Side-chain swaps in a minibinder against a CoA-binding domain

The target is a CoA-binding domain-containing protein from Pseudonocardiaceae.

Target sequence: MSDTATAERVLSEASTIAVVGLSRDPAKSAHSVPAAMQSAGFRVIPVHPSADVLLGERVYRSLADIPEHVDIVDVFRPSGEAAAVARDAAAIGATALWLQQGIISEEARTIAAEAGMDYVEDQCIAVVRALAGITR

Starting binder, the first reference: GARSYSRREIEQMFNLMEFFVDQRRAQRRGRRNPDDPDDFDPGFNDPTMIAYWKRYFGDDPLLLRLLLRALAA

All structures here are computer models, and all outcomes are predicted from them rather than measured.

Round 1. What follows from F19L, D38P and F40E, when binder F19 rests on target A36, A126, V127 and A130, binder D38 meets target P49 and R77, and binder F40 covers target F76, R77, P78 and I103? Prediction: The variant ranks far worse than the reference, with no reliable placement on the target. A charge against a largely nonpolar patch is a plausible cause, though the swaps cannot be separated.

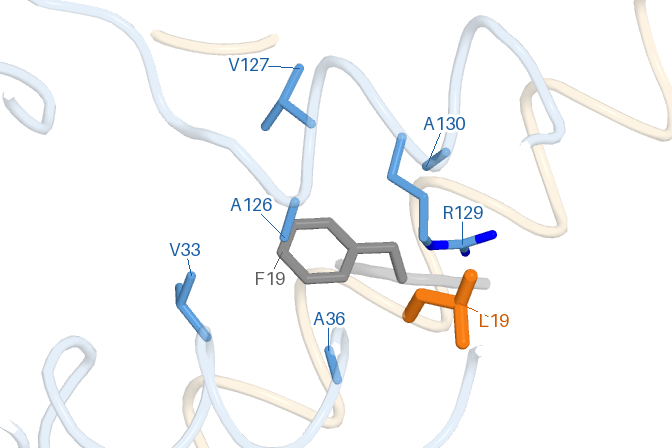
F19L overlaid on the earlier pose near target A36, V127 and A130, with the old side chain gray, the new one orange and target residues blue. Only one of the repeated predictions is pictured each time, with dashes for its possible hydrogen bonds; the text goes by what most predictions agree on, which may be fewer bonds.

Round 2. Binder L16 lies against target V127 and L131, binder N33 grazes target D25, and binder F44 contacts target S29, C124 and V127. How do L16A, N33Q and F44L fare? Prediction: They underperform badly in silico and yield no trustworthy complex. Trimming two hydrophobic side chains at once may remove too much packing.

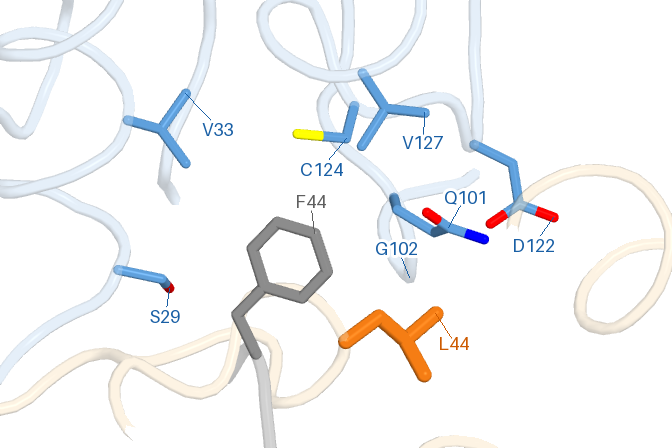
F44L beside target S29, C124 and V127.

Round 3. What about D38M, P42T and G43Q, in the binder loop? Besides D38's contacts with target P49 and R77, binder P42 touches target F76, and the binder's G43 backbone hydrogen-bonds to target S29 and Q101. Prediction: Binding is expected to be far worse, and no convincing pose emerges. Proline and glycine have unusual backbone preferences, so replacing them may distort the loop.

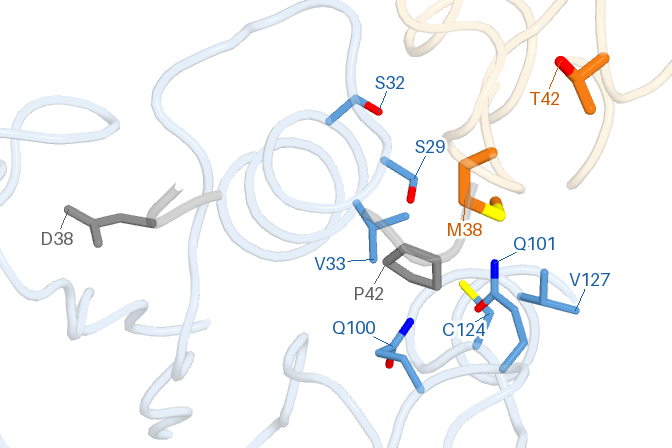
D38M and P42T overlaid on the earlier pose, with target S29, Q100 and Q101.

Round 4. What do A26W, D41W and F44N do? Binder A26 skims target P26, A27 and S32, binder D41 hydrogen-bonds to target S29 and A30, and binder F44 sits on target S29, C124 and V127. Prediction: The design ranks far worse. Binder W26 reaches target H31, S32 and A35, binder W41 meets target F76, and binder N44 has no lasting partner. The added bulk probably cannot replace the aspartate's hydrogen bonds and the nonpolar side chain at 44.

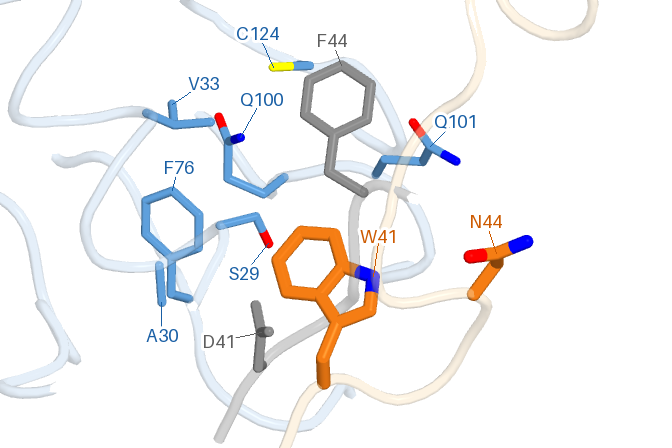
D41W and F44N with target S29, A30 and F76.

Round 5. Binder R8 brushes target E8 and A132, binder D36 forms a salt bridge with target R24, and binder F44 abuts target C124 and V127. Where do R8I, D36N and F44S land? Prediction: They rank far below the reference, without a dependable pose. A small polar serine may suit the nonpolar surroundings of position 44 poorly.

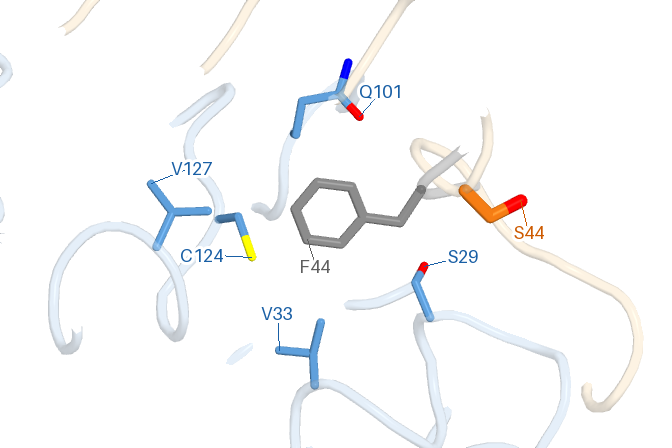
F44S near target V33, C124 and V127.

Round 6. How do L16S, F40I and F44Y compare, given that the old residues touch target V127 and L131, the target's F76 patch, and target C124, respectively? Prediction: The variant is predicted to bind far worse and cannot be placed with confidence. Serine likely gives up hydrophobic contact, while isoleucine may not reproduce a flat ring's fit.

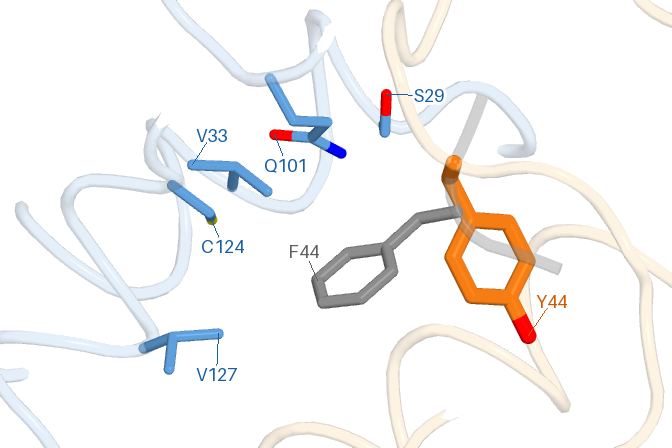
F44Y overlaid on the earlier pose, near target S29, Q101 and C124.

Round 7. What comes of L16F, F44L and R55K, where binder L16 and F44 share target V127 and binder R55 just reaches target T4? Prediction: This set underperforms in silico. Binder F16 still covers target V127 and L131, but binder L44 makes only light contact and binder F19 loses target A36. The larger residue at 16 might shift the helix, though no swap is tested alone.

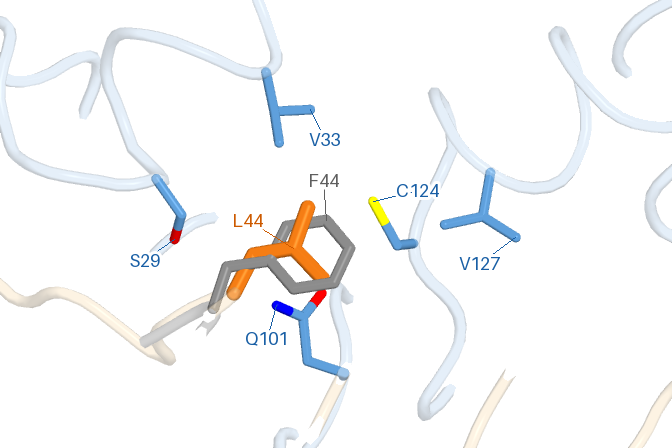
F44L among target S29, V33 and C124.

Round 8. Binder P37 has no regular target contact, binder D39 bonds to target S23 and K28, and binder F44 lies on target S29, C124 and V127. What happens with P37S, D39P and F44L? Prediction: The design outperforms the reference in silico and replaces it. Binder S37 stays free, while P39 and L44 touch the target only lightly. Binder F20 gains target V127, and binder D36 moves its salt bridge from target R24 to K28. Proline may favorably reshape the loop, and leucine at 44 is tolerated in this setting.

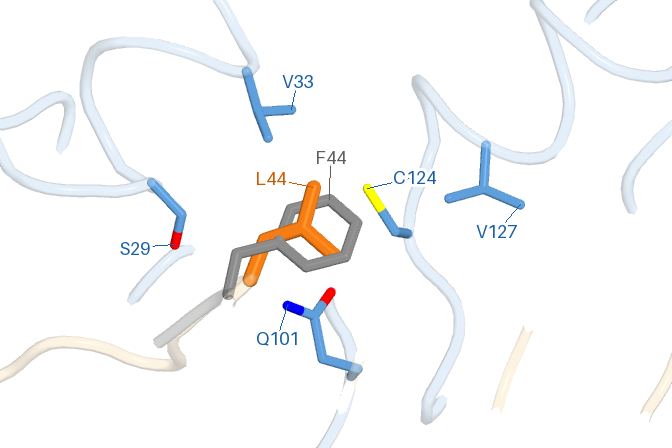
F44L with target V33, Q101 and C124.

Round 9. What is the effect of F40D, D41Y and Y56L, when binder F40 covers the target's F76 patch, binder D41 hydrogen-bonds to target S29, and binder Y56 leans on target L131? Prediction: Modeled binding is far worse, with no credible complex. Losing two aromatic contacts and a polar anchor together is the likely reason.

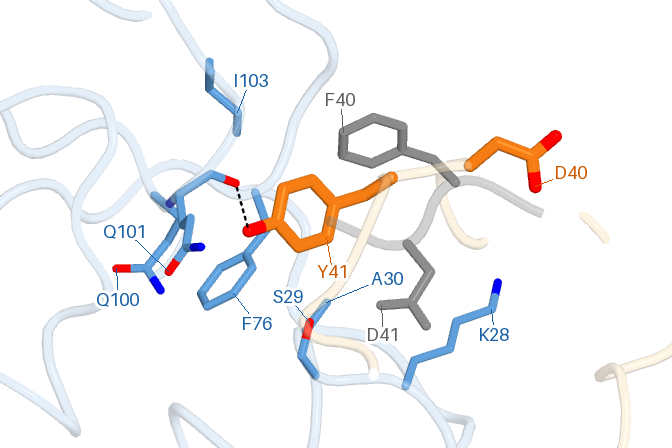
D41Y and F40D near target S29, F76 and I103.

Round 10. Binder L16 and F19 meet the target helix around V127, and binder F40 rests on target F76 and its neighbors. How do L16Q, F19I and F40L perform? Prediction: They underperform by a wide margin in silico, and the pose is uncertain. Aliphatic side chains may be poor substitutes for these rings, but polar glutamine at 16 could also be responsible.

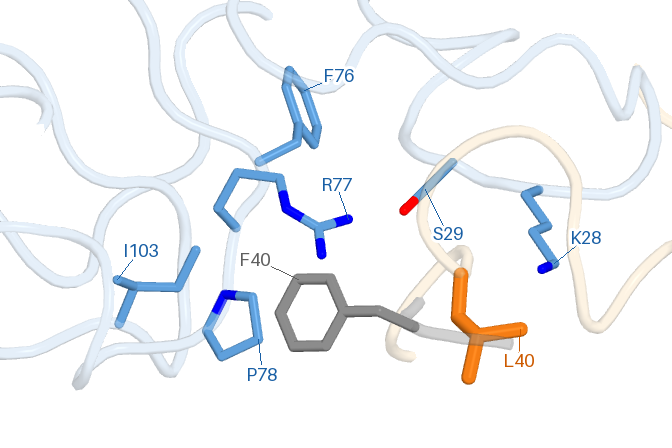
F40L overlaid on the earlier pose, by target F76, R77, P78 and I103.

Round 11. What do Q12N, L16A and Q23M bring, where binder Q12 and L16 touch target L131 and binder Q23 hydrogen-bonds to the side chain and backbone of target S32? Prediction: The variant ranks far worse. Binder N12 gains a hydrogen bond to the target's L131 backbone, but binder A16 no longer reaches target V127, and binder M23 lies on target S29 and S32 without hydrogen bonding. Those losses probably outweigh the gain.

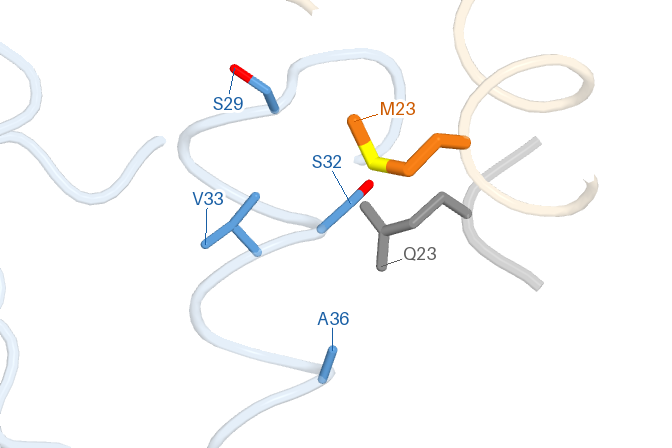
Q23M beside target S29, S32 and V33.

Round 12. Binder F20 contacts target V127, binder A26 grazes target P26 and S32, and binder R31 has no consistent partner. What results from F20Y, A26M and R31M? Prediction: The design is predicted to bind worse. Binder M26 settles on target S32 and A35, and binder M31 brushes target A27, but binder Y20 hardly reaches target V127. Its added hydroxyl may be unwelcome beside the valine.

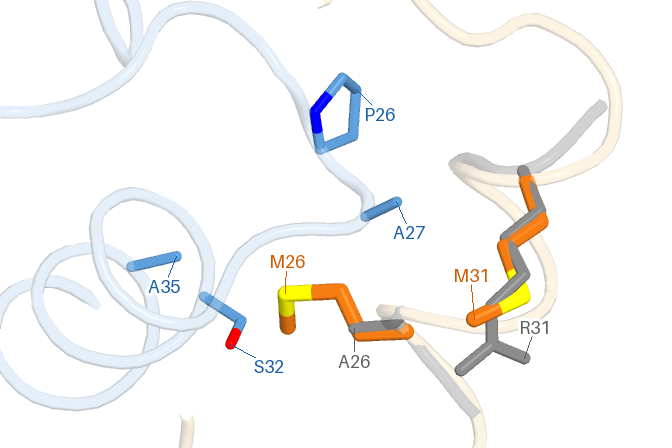
A26M and R31M with target A27, S32 and A35.

Round 13. How about Q12L, L44K and R55Q, given that binder Q12 touches target L131, binder L44 skims target S29, V33, Q101 and C124, and binder R55 now hydrogen-bonds to target T4? Prediction: They rank far worse and give no reliable pose. Placing lysine's charge in the partly nonpolar space at 44 is a likely cost.

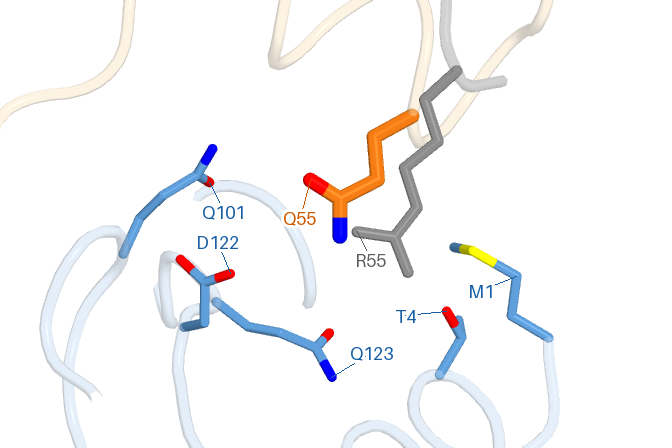
R55Q near target T4, D122 and Q123.

Round 14. Binder L16 spans target V127 and L131, binder G30 grazes target P26 and A27, and binder S37 is free. What follows from L16A, G30R and S37D? Prediction: The variant underperforms heavily in silico. Binder A16 keeps only target L131, and binder R30 and D37 find no stable partners. Every design with alanine at 16 has fared poorly, suggesting that leucine's reach matters.

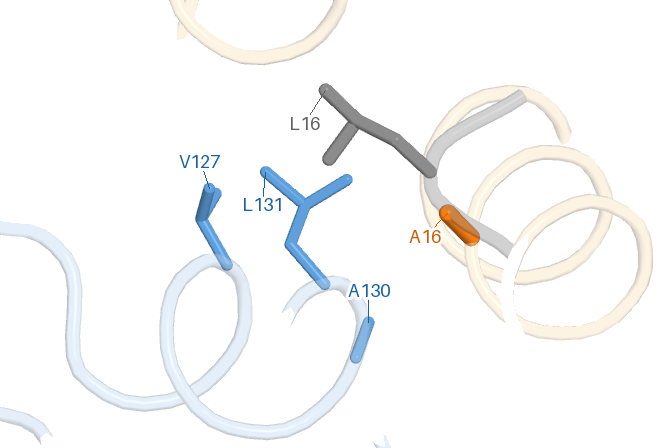
L16A facing target V127, A130 and L131.

Round 15. What do R3E, D35N and P39D change, when binder R3 has no lasting contact, binder D35 rests on target R24, and binder P39 brushes target K28? Prediction: The design ranks about level with the reference, which is retained. Binder E3 and N35 are unengaged, and the backbone of binder D39 hydrogen-bonds to target K28. Binder D41 gains a bond to target A30 while binder D36 loses its salt bridge, so the changes may cancel.

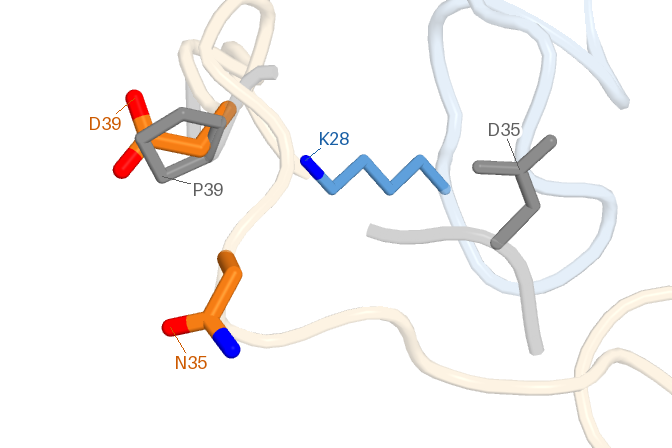
D35N and P39D near target K28, with the old binder overlaid on the new pose.

Round 16. Binder M17 has no regular target contact, binder D36 pairs with target K28 but lies near the like-charged target D25, and binder P39 grazes target K28. How do M17A, D36R and P39D fare? Prediction: The variant is predicted to bind better and becomes the reference. Binder D39 hydrogen-bonds to target S23, R24, K28 and H48 and forms a salt bridge with that arginine, while binder A17 and R36 hold no steady contacts. Since P39D brings no net gain in round 15, its context seems to matter, perhaps through relief of the repulsion from target D25.

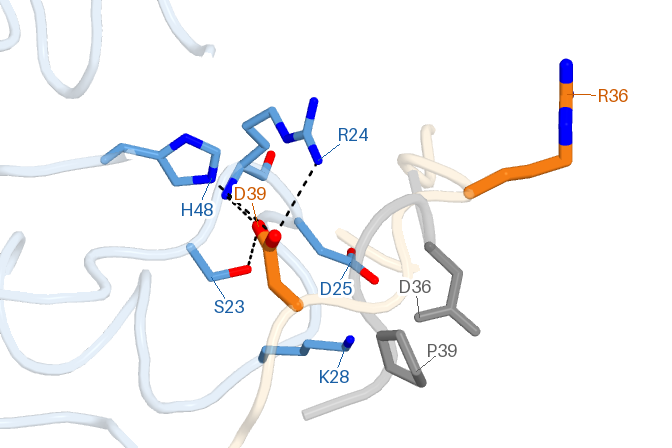
P39D and D36R with target S23, R24, D25, K28 and H48, the old binder overlaid on the new pose.

Round 17. What comes of N15R, R29E and R55K, where binder N15 just reaches target A130, binder R29 is free, and binder R55 skims target D122 and Q123? Prediction: The design ranks better, and all three swaps carry forward. Binder R15 hydrogen-bonds to the backbone of target A130 and L131 and lies against target A130 and G133. Binder E29 stays free, and binder K55 grazes target Q123. Arginine suits the exposed carbonyls at a helix end and may explain the gain, though it is not tested alone.

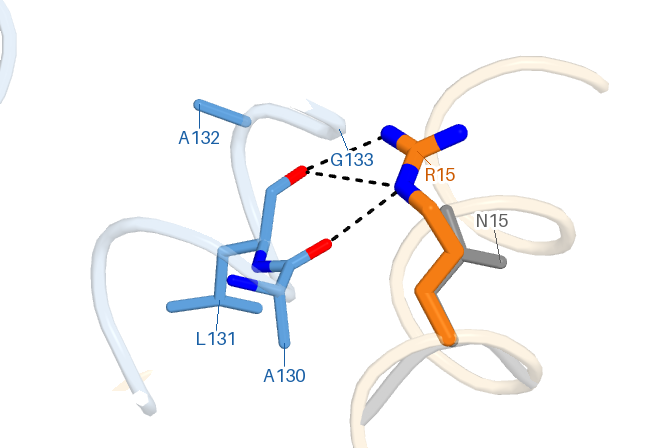
N15R beside target A130, L131 and G133.

Round 18. Binder Q23 hydrogen-bonds to target S32 and touches target V33, binder S37 brushes target R24, and binder P42 sits on target F76 and Q101. What do Q23D, S37E and P42L do? Prediction: Computed binding is far worse. Binder D23 bonds to the side chain of target S32 but not its backbone, binder E37 is unengaged, and binder L42 shifts to target I103. Aspartate may be too short, and the loop may miss proline's rigidity.

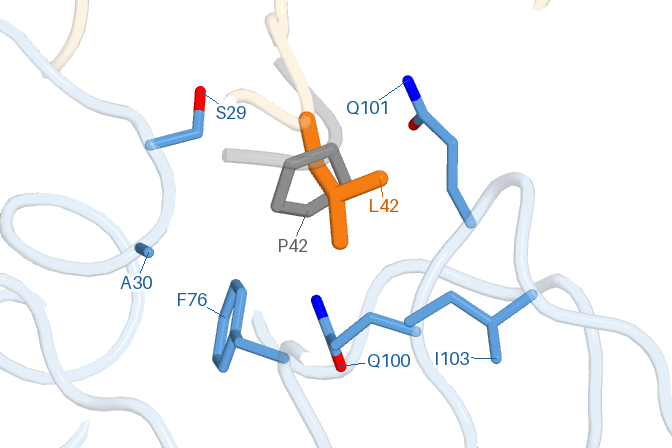
P42L with target F76, Q101 and I103.

The best design comes from round 17 and ranks far better than the start. It carries N15R, M17A, R29E, D36R, P37S, F44L and R55K, with position 39 back to aspartate.

Final sequence: GARSYSRREIEQMFRLAEFFVDQRRAQREGRRNPDRSDDFDPGLNDPTMIAYWKKYFGDDPLLLRLLLRALAA

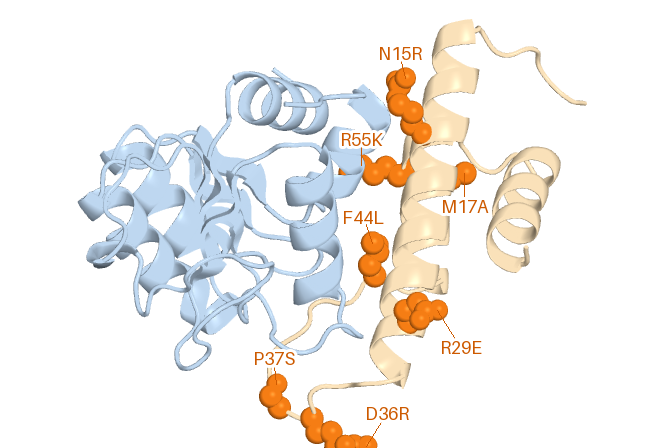
The final complex, with the target pale blue, the binder pale orange and side chains that differ from the start as orange spheres.

What does this target want from a binder? The predictions favor hydrophobic cover for the target helix around V127 and L131, supplied by binder L16, F19, F20, Y52 and Y56. Alongside these, they favor an arginine at binder position 15 to reach that helix's end and a glutamine at 23 to bond with target S32. In the binder loop, they favor keeping F40 and P42 against target F76, with binder D41 and G43 hydrogen-bonding to target S29. Binder position 44 accepts leucine or phenylalanine.

Designs rank worse when they put small or polar residues at binder position 16, put polar or charged ones at 44, or replace binder F19, Q23 or any of F40 through G43. Because the swaps always come in groups, each of these preferences is an inference.